# Designing a minibinder against a DinB family protein

Target, a DinB family protein from an Ignavibacteria bacterium: MAAKFRKGVKGALLDEYQNAVNDLKKNISDINETDLKIISGHKTSNKDCVSVQSVLTHVVLCGYNYMTMIDIHKGNSDSPWPKRVFFNTIKEYNSALDRMFDHTVKTFDKVAESEMYEPDPAKKILTGWGQLYDYEQLMEHAIVHISRHRRQIQKFIQDRK

Starting minibinder, 68 residues: MLEEYLDSLDPEERELAEVVVEQLSKLGPSEKILLHHAKGAIANGYTAEQFLKAFSSGNPDYDFDFDF

Modelled complex:
Amino acid sequence: MAAKFRKGVKGALLDEYQNAVNDLKKNISDINETDLKIISGHKTSNKDCVSVQSVLTHVVLCGYNYMTMIDIHKGNSDSPWPKRVFFNTIKEYNSALDRMFDHTVKTFDKVAESEMYEPDPAKKILTGWGQLYDYEQLMEHAIVHISRHRRQIQKFIQDRK
Amino acid sequence: MLEEYLDSLDPEERELAEVVVEQLSKLGPSEKILLHHAKGAIANGYTAEQFLKAFSSGNPDYDFDFDF
Repeated sequence: MAAKFRKGVKGALLDEYQNAVNDLKKNISDINETDLKIISGHKTSNKDCVSVQSVLTHVVLCGYNYMTMIDIHKGNSDSPWPKRVFFNTIKEYNSALDRMFDHTVKTFDKVAESEMYEPDPAKKILTGWGQLYDYEQLMEHAIVHISRHRRQIQKFIQDRK
Repeated sequence: MLEEYLDSLDPEERELAEVVVEQLSKLGPSEKILLHHAKGAIANGYTAEQFLKAFSSGNPDYDFDFDF
């Protein structure tokens, strides 16, 4: 079955994000409910426990956070920040990741190809961590973020062996 | 609007929101944008210490998982 690729810079970045989501789903496919909740570490000065479950919830949450930044940037001052949701099964996390990606595609339907690159700092998206991004940079951040957390989960799984 | 929101918060939430507003205001955003990010930090469950560490590094990839 031949794959179709999205067009332009926007399309290429959405394709790369979809690939990163699929890679994550592949890496978690054999995790059962017990392994999902195993405590694999602690964050410094934060909530006590890090597990595959908490990392997956974080990945889903951040995927929606980036789209909320876009909505706010485009003038939707009433756009609420997403809520953190914990699931108990890998099947539920796979579905949540797919919904997150679908939401990302729908959000970017509102972003023209010509808007992807923006050199003027006054027109960039302000992130909560104090960086000014255009849409291209925000998508690049999202792709790297989910890929880094995929590697974090891989390490958790390896360390159990 | 911002002052009224801050007055509605418990002490820990207010400390976080004030730090977020202080740091981000240096970049020149509107009061509405500052309010949204203060709400975002609270909604994501961060502490003021976590925010400051992530913000001072300029890199949210530290162990704090700080993306909003």

The site includes the target's strand and loop at Leu126 to Gly130, a patch around Ile72 and Trp81, loop residues Lys43 to Asn46, and helical His58 and His141. The binder meets it with three helices and its loops. All structures and outcomes here are computed predictions of the interface, not measurements. Each step alters the template, meaning the best design so far, and is compared with it.

## 1. L24E and G45A

Predicted affinity is much lower with L24E and G45A. Binder Leu24, in helix 2, rests against target Leu126, while loop residue Gly45 only grazes target Asn46. The variant finds no reliable placement. Either a charge beside a hydrophobic partner or a less flexible loop could be responsible.

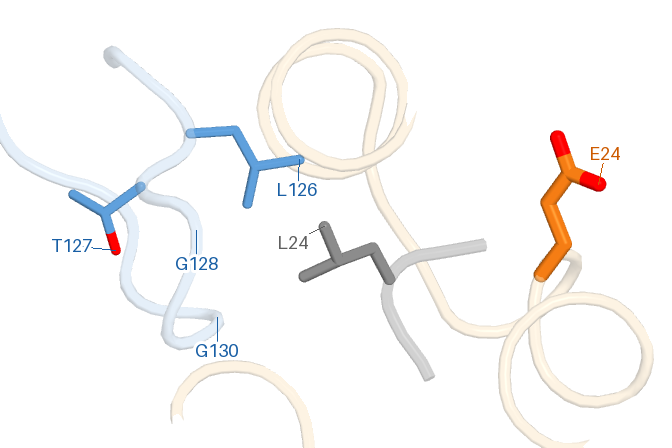
L24E near target Leu126 and Gly128, with the old side chain gray, the new one orange and target residues blue. The close-ups each come from a single predicted structure, whose polar contacts are dashed; the text follows the consensus of the predictions, so the two can differ.

## 2. G58F, D65N and F68D

G58F, D65N and F68D together are predicted to be very damaging. In the binder's tail, Gly58 brushes target Gln131, Asp65 forms a salt bridge with target Lys43, and Phe68 has no lasting partner. Asparagine removes the charge that bridge needs, but the variant's binding mode is too uncertain to single out a cause.

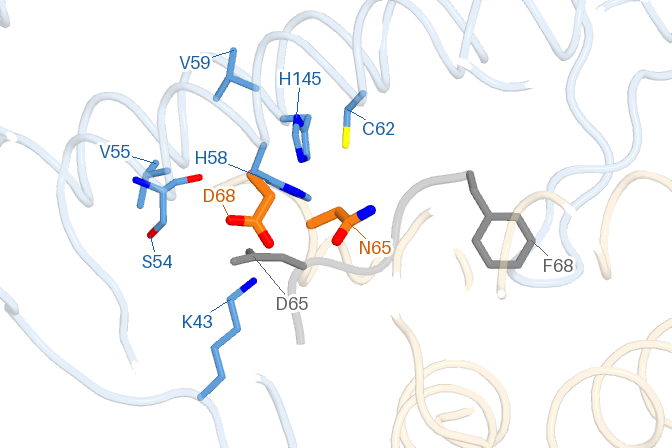
F68D and D65N with target Lys43, His58 and His145.

## 3. H36Q

Predicted affinity is higher with H36Q, which gives the new template. Binder His36, in helix 3, lies against target Ile72 and hydrogen-bonds through its backbone to target Trp81. As the pose shifts, glutamine keeps both interactions and adds a hydrogen bond to the backbone of target Ser77. Its flexible amide probably reaches where the rigid ring does not.

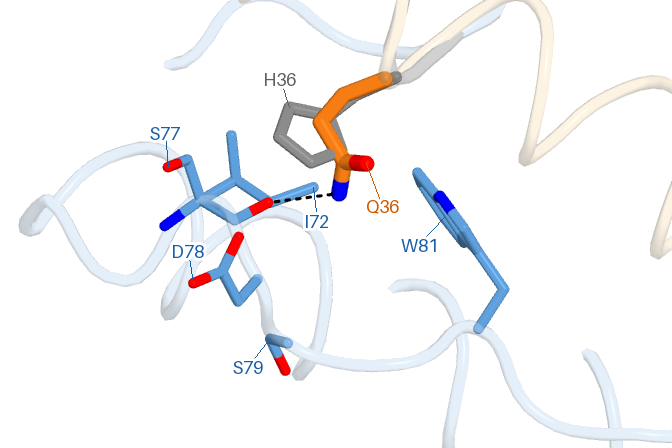
H36Q among target Ile72, Ser77 and Trp81.

## 4. N59L

N59L is predicted to be damaging. Asn59, in the binder's tail, lightly touches target Arg148, whereas leucine has no consistent partner. The binder moves, and although its Asp67 gains target Cys62 and Tyr66, its Pro60 leaves target Trp129. Asparagine may matter mainly for the loop's shape.

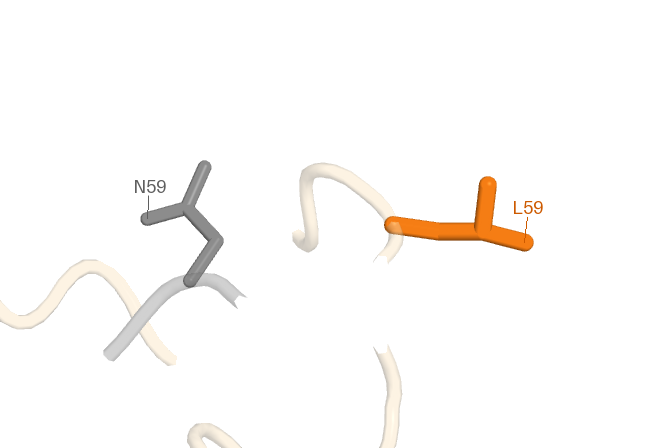
N59L, with no target residue close enough to be drawn.

## 5. K32R, D63G and F64N

With K32R, D63G and F64N, predicted affinity is far lower. Binder Lys32, in helix 3, skims target Ser77; in the tail, Asp63 meets target His149 and Phe64 has no regular contact. No dependable complex emerges. Glycine removes a contacting side chain and may loosen the tail, but its share of the loss is unknown.

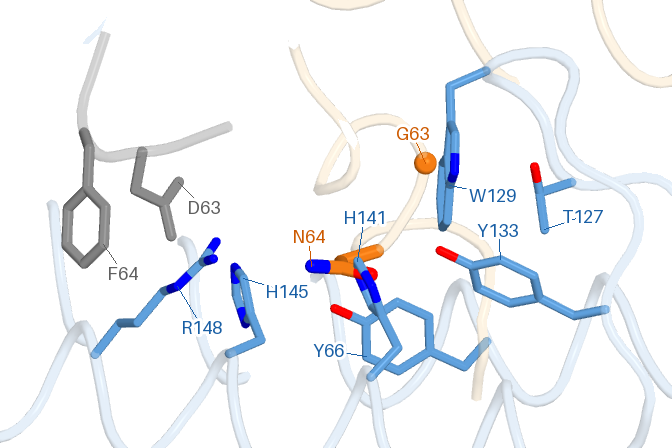
F64N and D63G with target His141, His145 and Arg148.

## 6. L24I

L24I lowers predicted affinity. In this template, binder Leu24 only brushes the target from Thr127 to Gly130. Isoleucine sits just as loosely near target Leu126 and Gly128, in a shifted pose. These faint contacts explain little, though isoleucine's β-branch may fit helix 2 less well.

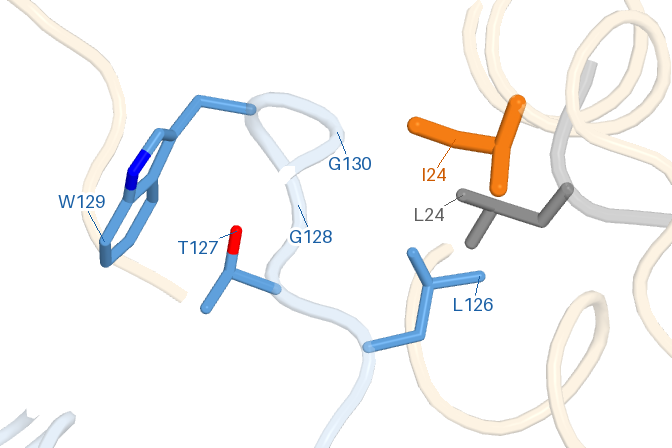
L24I beside target Leu126 to Gly130.

## 7. D61K

Predicted affinity is lower with D61K. The binder's tail residue Asp61 hydrogen-bonds to target Tyr66 and His141 and lies against His145. Lysine still touches His141, but bonds to target Tyr133 instead, and the binder repositions. A short carboxylate, able to accept hydrogen bonds, seems to suit this histidine-rich spot better than a long, positive side chain.

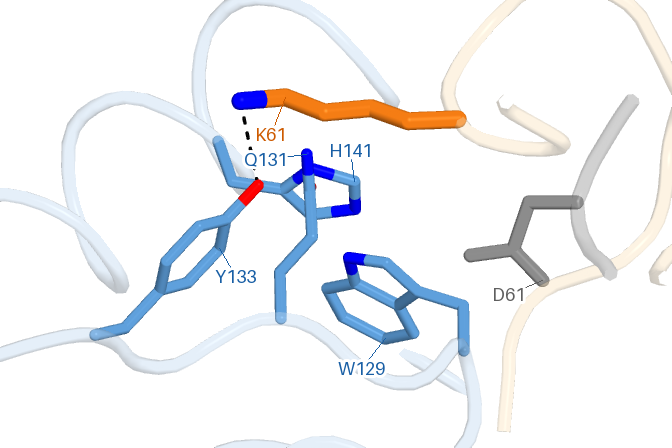
D61K with target Trp129, Tyr133 and His141.

## 8. Q50K, N59L and D61T

The combination of Q50K, N59L and D61T is predicted to be damaging. Binder position 50, in helix 4, goes from no stable contact to grazing target Asn46, and binder Leu59 just reaches target Gln131. Threonine loses the hydrogen bonds of binder Asp61, and the shifted binder loosens its hold on target Thr127 to Trp129. Positions 59 and 61 both suffer when changed alone, so either could contribute.

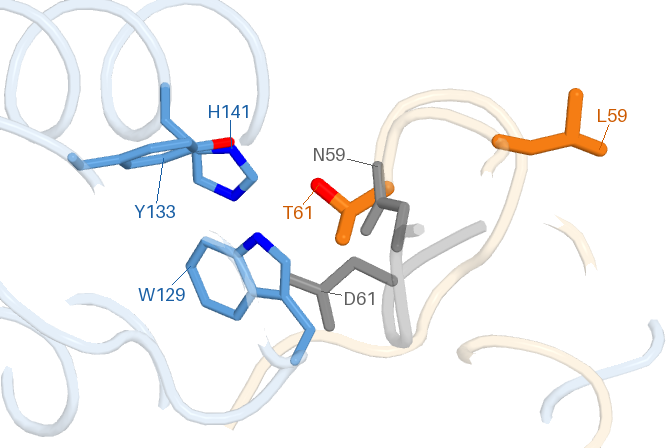
D61T and N59L with target Trp129, Tyr133 and His141.

## 9. Q36Y, P60I and D63R

Q36Y, P60I and D63R give much lower predicted affinity. They replace binder Gln36 beside target Ile72 and Ser77, binder Pro60 against target Trp129, and binder Asp63 against target His149. The variant cannot be placed with confidence. Added bulk, lost rigidity and reversed charge are all plausible causes.

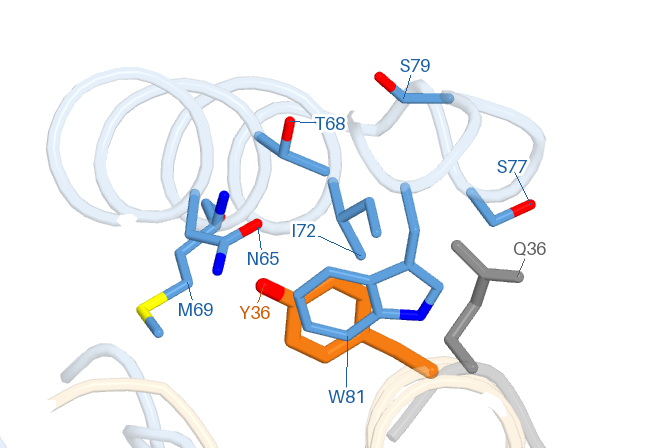
Q36Y with target Ile72, Ser77 and Trp81.

## 10. Q36N and D63S

Pairing Q36N with D63S is predicted to be damaging. At binder position 36, asparagine keeps the backbone bond to target Trp81 but loses Ile72 and Ser77, probably because it is a carbon shorter. Binder Ser63 loses target His149. The pose changes, and new bonds from the binder's Phe64 backbone to target histidines apparently do not compensate.

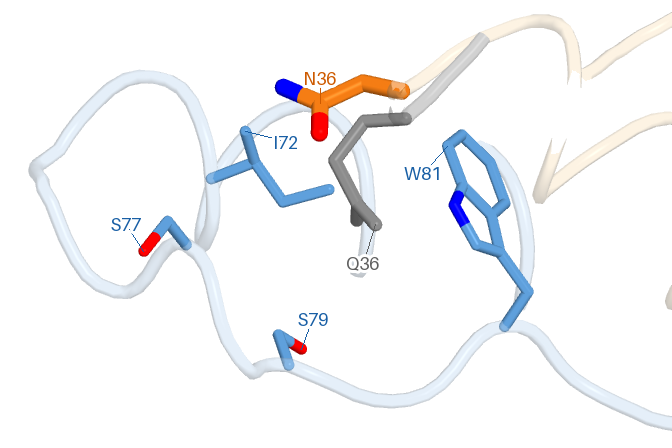
Q36N with target Ile72, Ser77 and Trp81.

## 11. A54M and F64D

A54M with F64D is predicted to be advantageous, and both enter the template. Binder position 54, in helix 4, has no persistent target contact before or after. In the tail, Asp64 just brushes target Ser45, where phenylalanine had no partner. The pose shifts, but the contacts do not explain the gain or show which substitution supplies it.

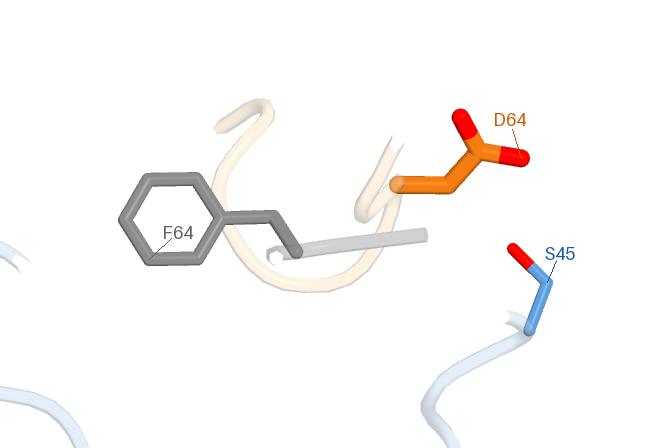
F64D beside target Ser45.

## 12. Y62F

Y62F is predicted to be tolerated, with affinity about the same, so the template stands. Tyr62, in the binder's tail, has no steady partner, while phenylalanine leans against target Arg148. The hydroxyl appears dispensable, and the new contact brings no evident benefit.

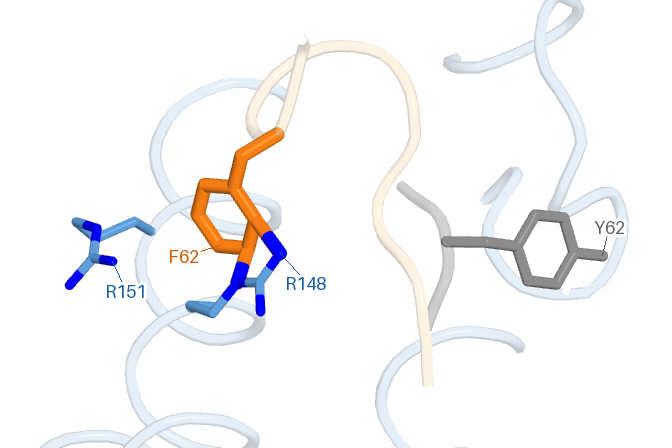
Y62F near target Arg148 and Arg151.

## 13. Q36K

Predicted affinity is far lower with Q36K. Lysine retains the partners of binder Gln36 and adds a bond to the backbone of target Ser79. Next door, however, binder His37 loses its hydrogen bond to the backbone of target Leu126, and binder Ala43 leaves target Trp81. The extra length and charge may disturb how helix 3 sits, outweighing the local additions.

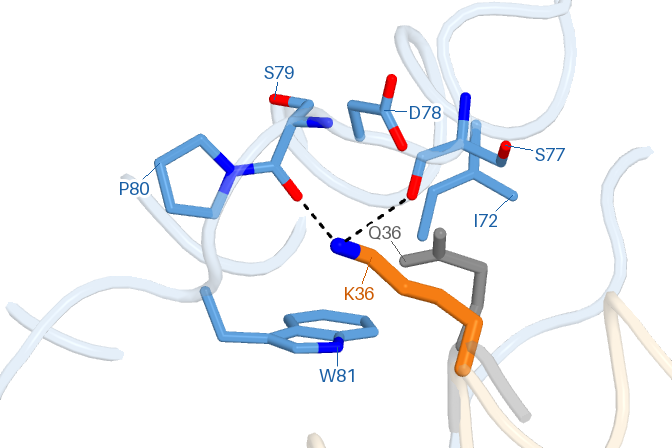
Q36K with target Ile72, Ser77, Ser79 and Trp81.

## 14. K39M and P60M

K39M and P60M are predicted to be severely damaging as a pair. Binder Lys39, in helix 3, and Pro60, in the tail, make only slight contact with target Trp81 and Trp129, respectively. The variant has no trustworthy pose. Proline's restraint on the backbone may matter more than its contact suggests, though K39M could also be responsible.

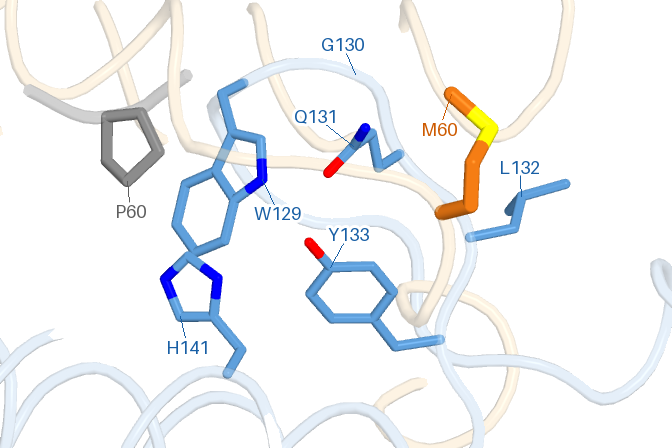
P60M with target Trp129, Tyr133 and His141.

## 15. Q50E, Y62F and D64W

Predicted affinity is higher with Q50E, Y62F and D64W, and all three are carried forward. Binder position 50 trades a hydrogen bond to target Asp48 for a salt bridge with target Lys47. Binder Trp64 lies against target Asn46, which also bonds to the backbones of binder residues 62 and 64. Binder Gly45 and Tyr46 gain target Lys47, Asp48 and Leu61, while binder Phe55 leaves target Gly130. Y62F alone is neutral, which points to the other substitutions or the combination.

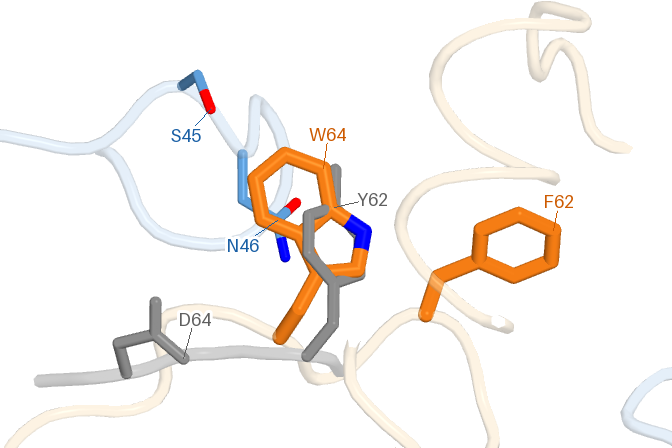
D64W and Y62F beside target Ser45 and Asn46.

## 16. S56A and W64D

S56A with W64D lowers predicted affinity. Binder position 56, in helix 4, stays clear of the target. Binder Asp64 forms a salt bridge with target Arg148 but gives up Asn46, and binder Tyr46 loses interactions with target Asp48, Leu61 and Arg84. This suggests that tryptophan helps seat the region, although an effect of S56A cannot be excluded.

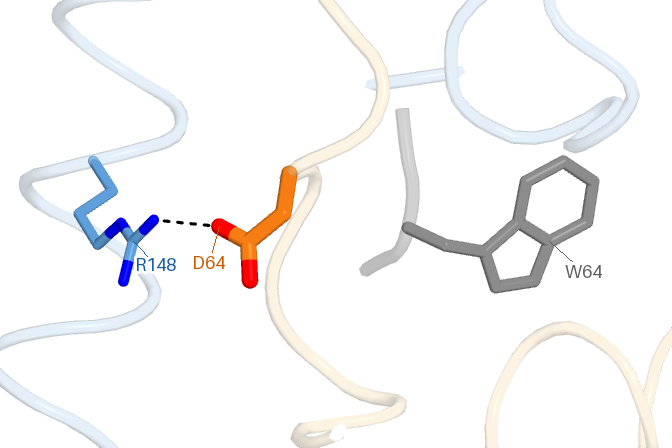
W64D near target Arg148.

## 17. P60V

On its own, P60V is predicted to be damaging. Binder Pro60 now nestles against target Trp129 and His141, and valine holds neither. Farther away, binder Gly45 and Tyr46 lose hydrogen bonds to target Arg84 and Asp48. Since every variant replacing this proline fares worse, its ring probably contributes shape that other hydrophobic side chains cannot.

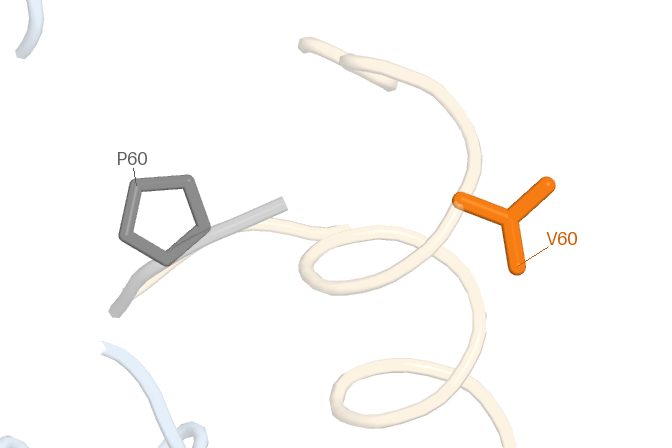
P60V, with no target residue near enough to be shown.

## 18. G45E

G45E gives much lower predicted affinity. Binder Gly45, in the loop after helix 3, hydrogen-bonds through its backbone to target Lys47 and Arg84. Glutamate keeps the former bond and swaps the latter for a salt bridge. However, binder Asn44 loses its bond to target Pro82, and binder Tyr46 loses target Asp48 and Leu61. The turn may need glycine's backbone freedom, which would also fit the G45A variant in step 1.

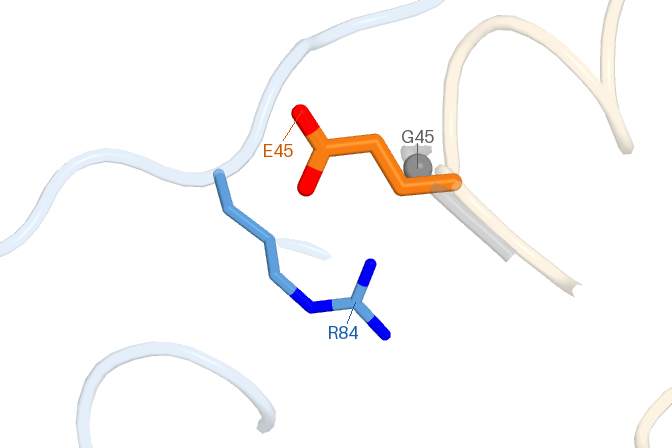
G45E beside target Arg84.

## The final design

The best design comes from step 15 and differs from the start by H36Q, Q50E, A54M, Y62F and F64W. Its predicted affinity is far higher than the starting design's, and its interface is modelled with confidence.

Final sequence: MLEEYLDSLDPEERELAEVVVEQLSKLGPSEKILLQHAKGAIANGYTAEEFLKMFSSGNPDFDWDFDF

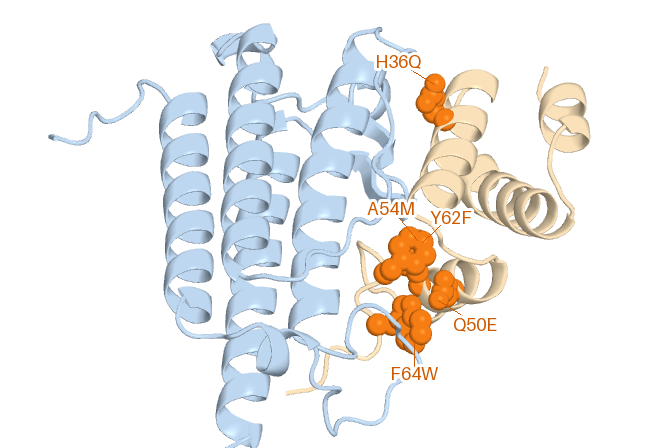
The final complex, with the target pale blue, the binder pale orange and side chains that differ from the start as orange spheres.

## What this target wants

Along helix 3, the predictions favor glutamine at binder position 36, long enough to reach target Ile72 and Ser77 while remaining neutral. Binder His37 bonds to the backbone of target Leu126. Binder Asn44, Gly45 and Tyr46 engage the target around Leu61, Asn65 and Arg84, with glycine preferred in the turn. Glutamate at binder position 50 pairs with target Lys47, though its benefit is not isolated.

Target Trp129 is covered by binder Met54, Phe55 and Pro60, and the proline is worth keeping. The target's histidines appear to want short acidic side chains: binder Asp61 bonds to His141 and Tyr66, and binder Asp63 to His58, His145 and His149. The evidence is firmer for position 61, since position 63 is only changed alongside others. Binder position 62 accepts phenylalanine or tyrosine, and tryptophan at 64 appears to suit target Asn46.

The predictions argue against lysine at binder positions 36 and 61, a side chain at 45, and replacing Leu24, Asn59 or Pro60. They also favor judging a substitution by its effect on the whole interface, since a new salt bridge or hydrogen bond can come with greater losses nearby.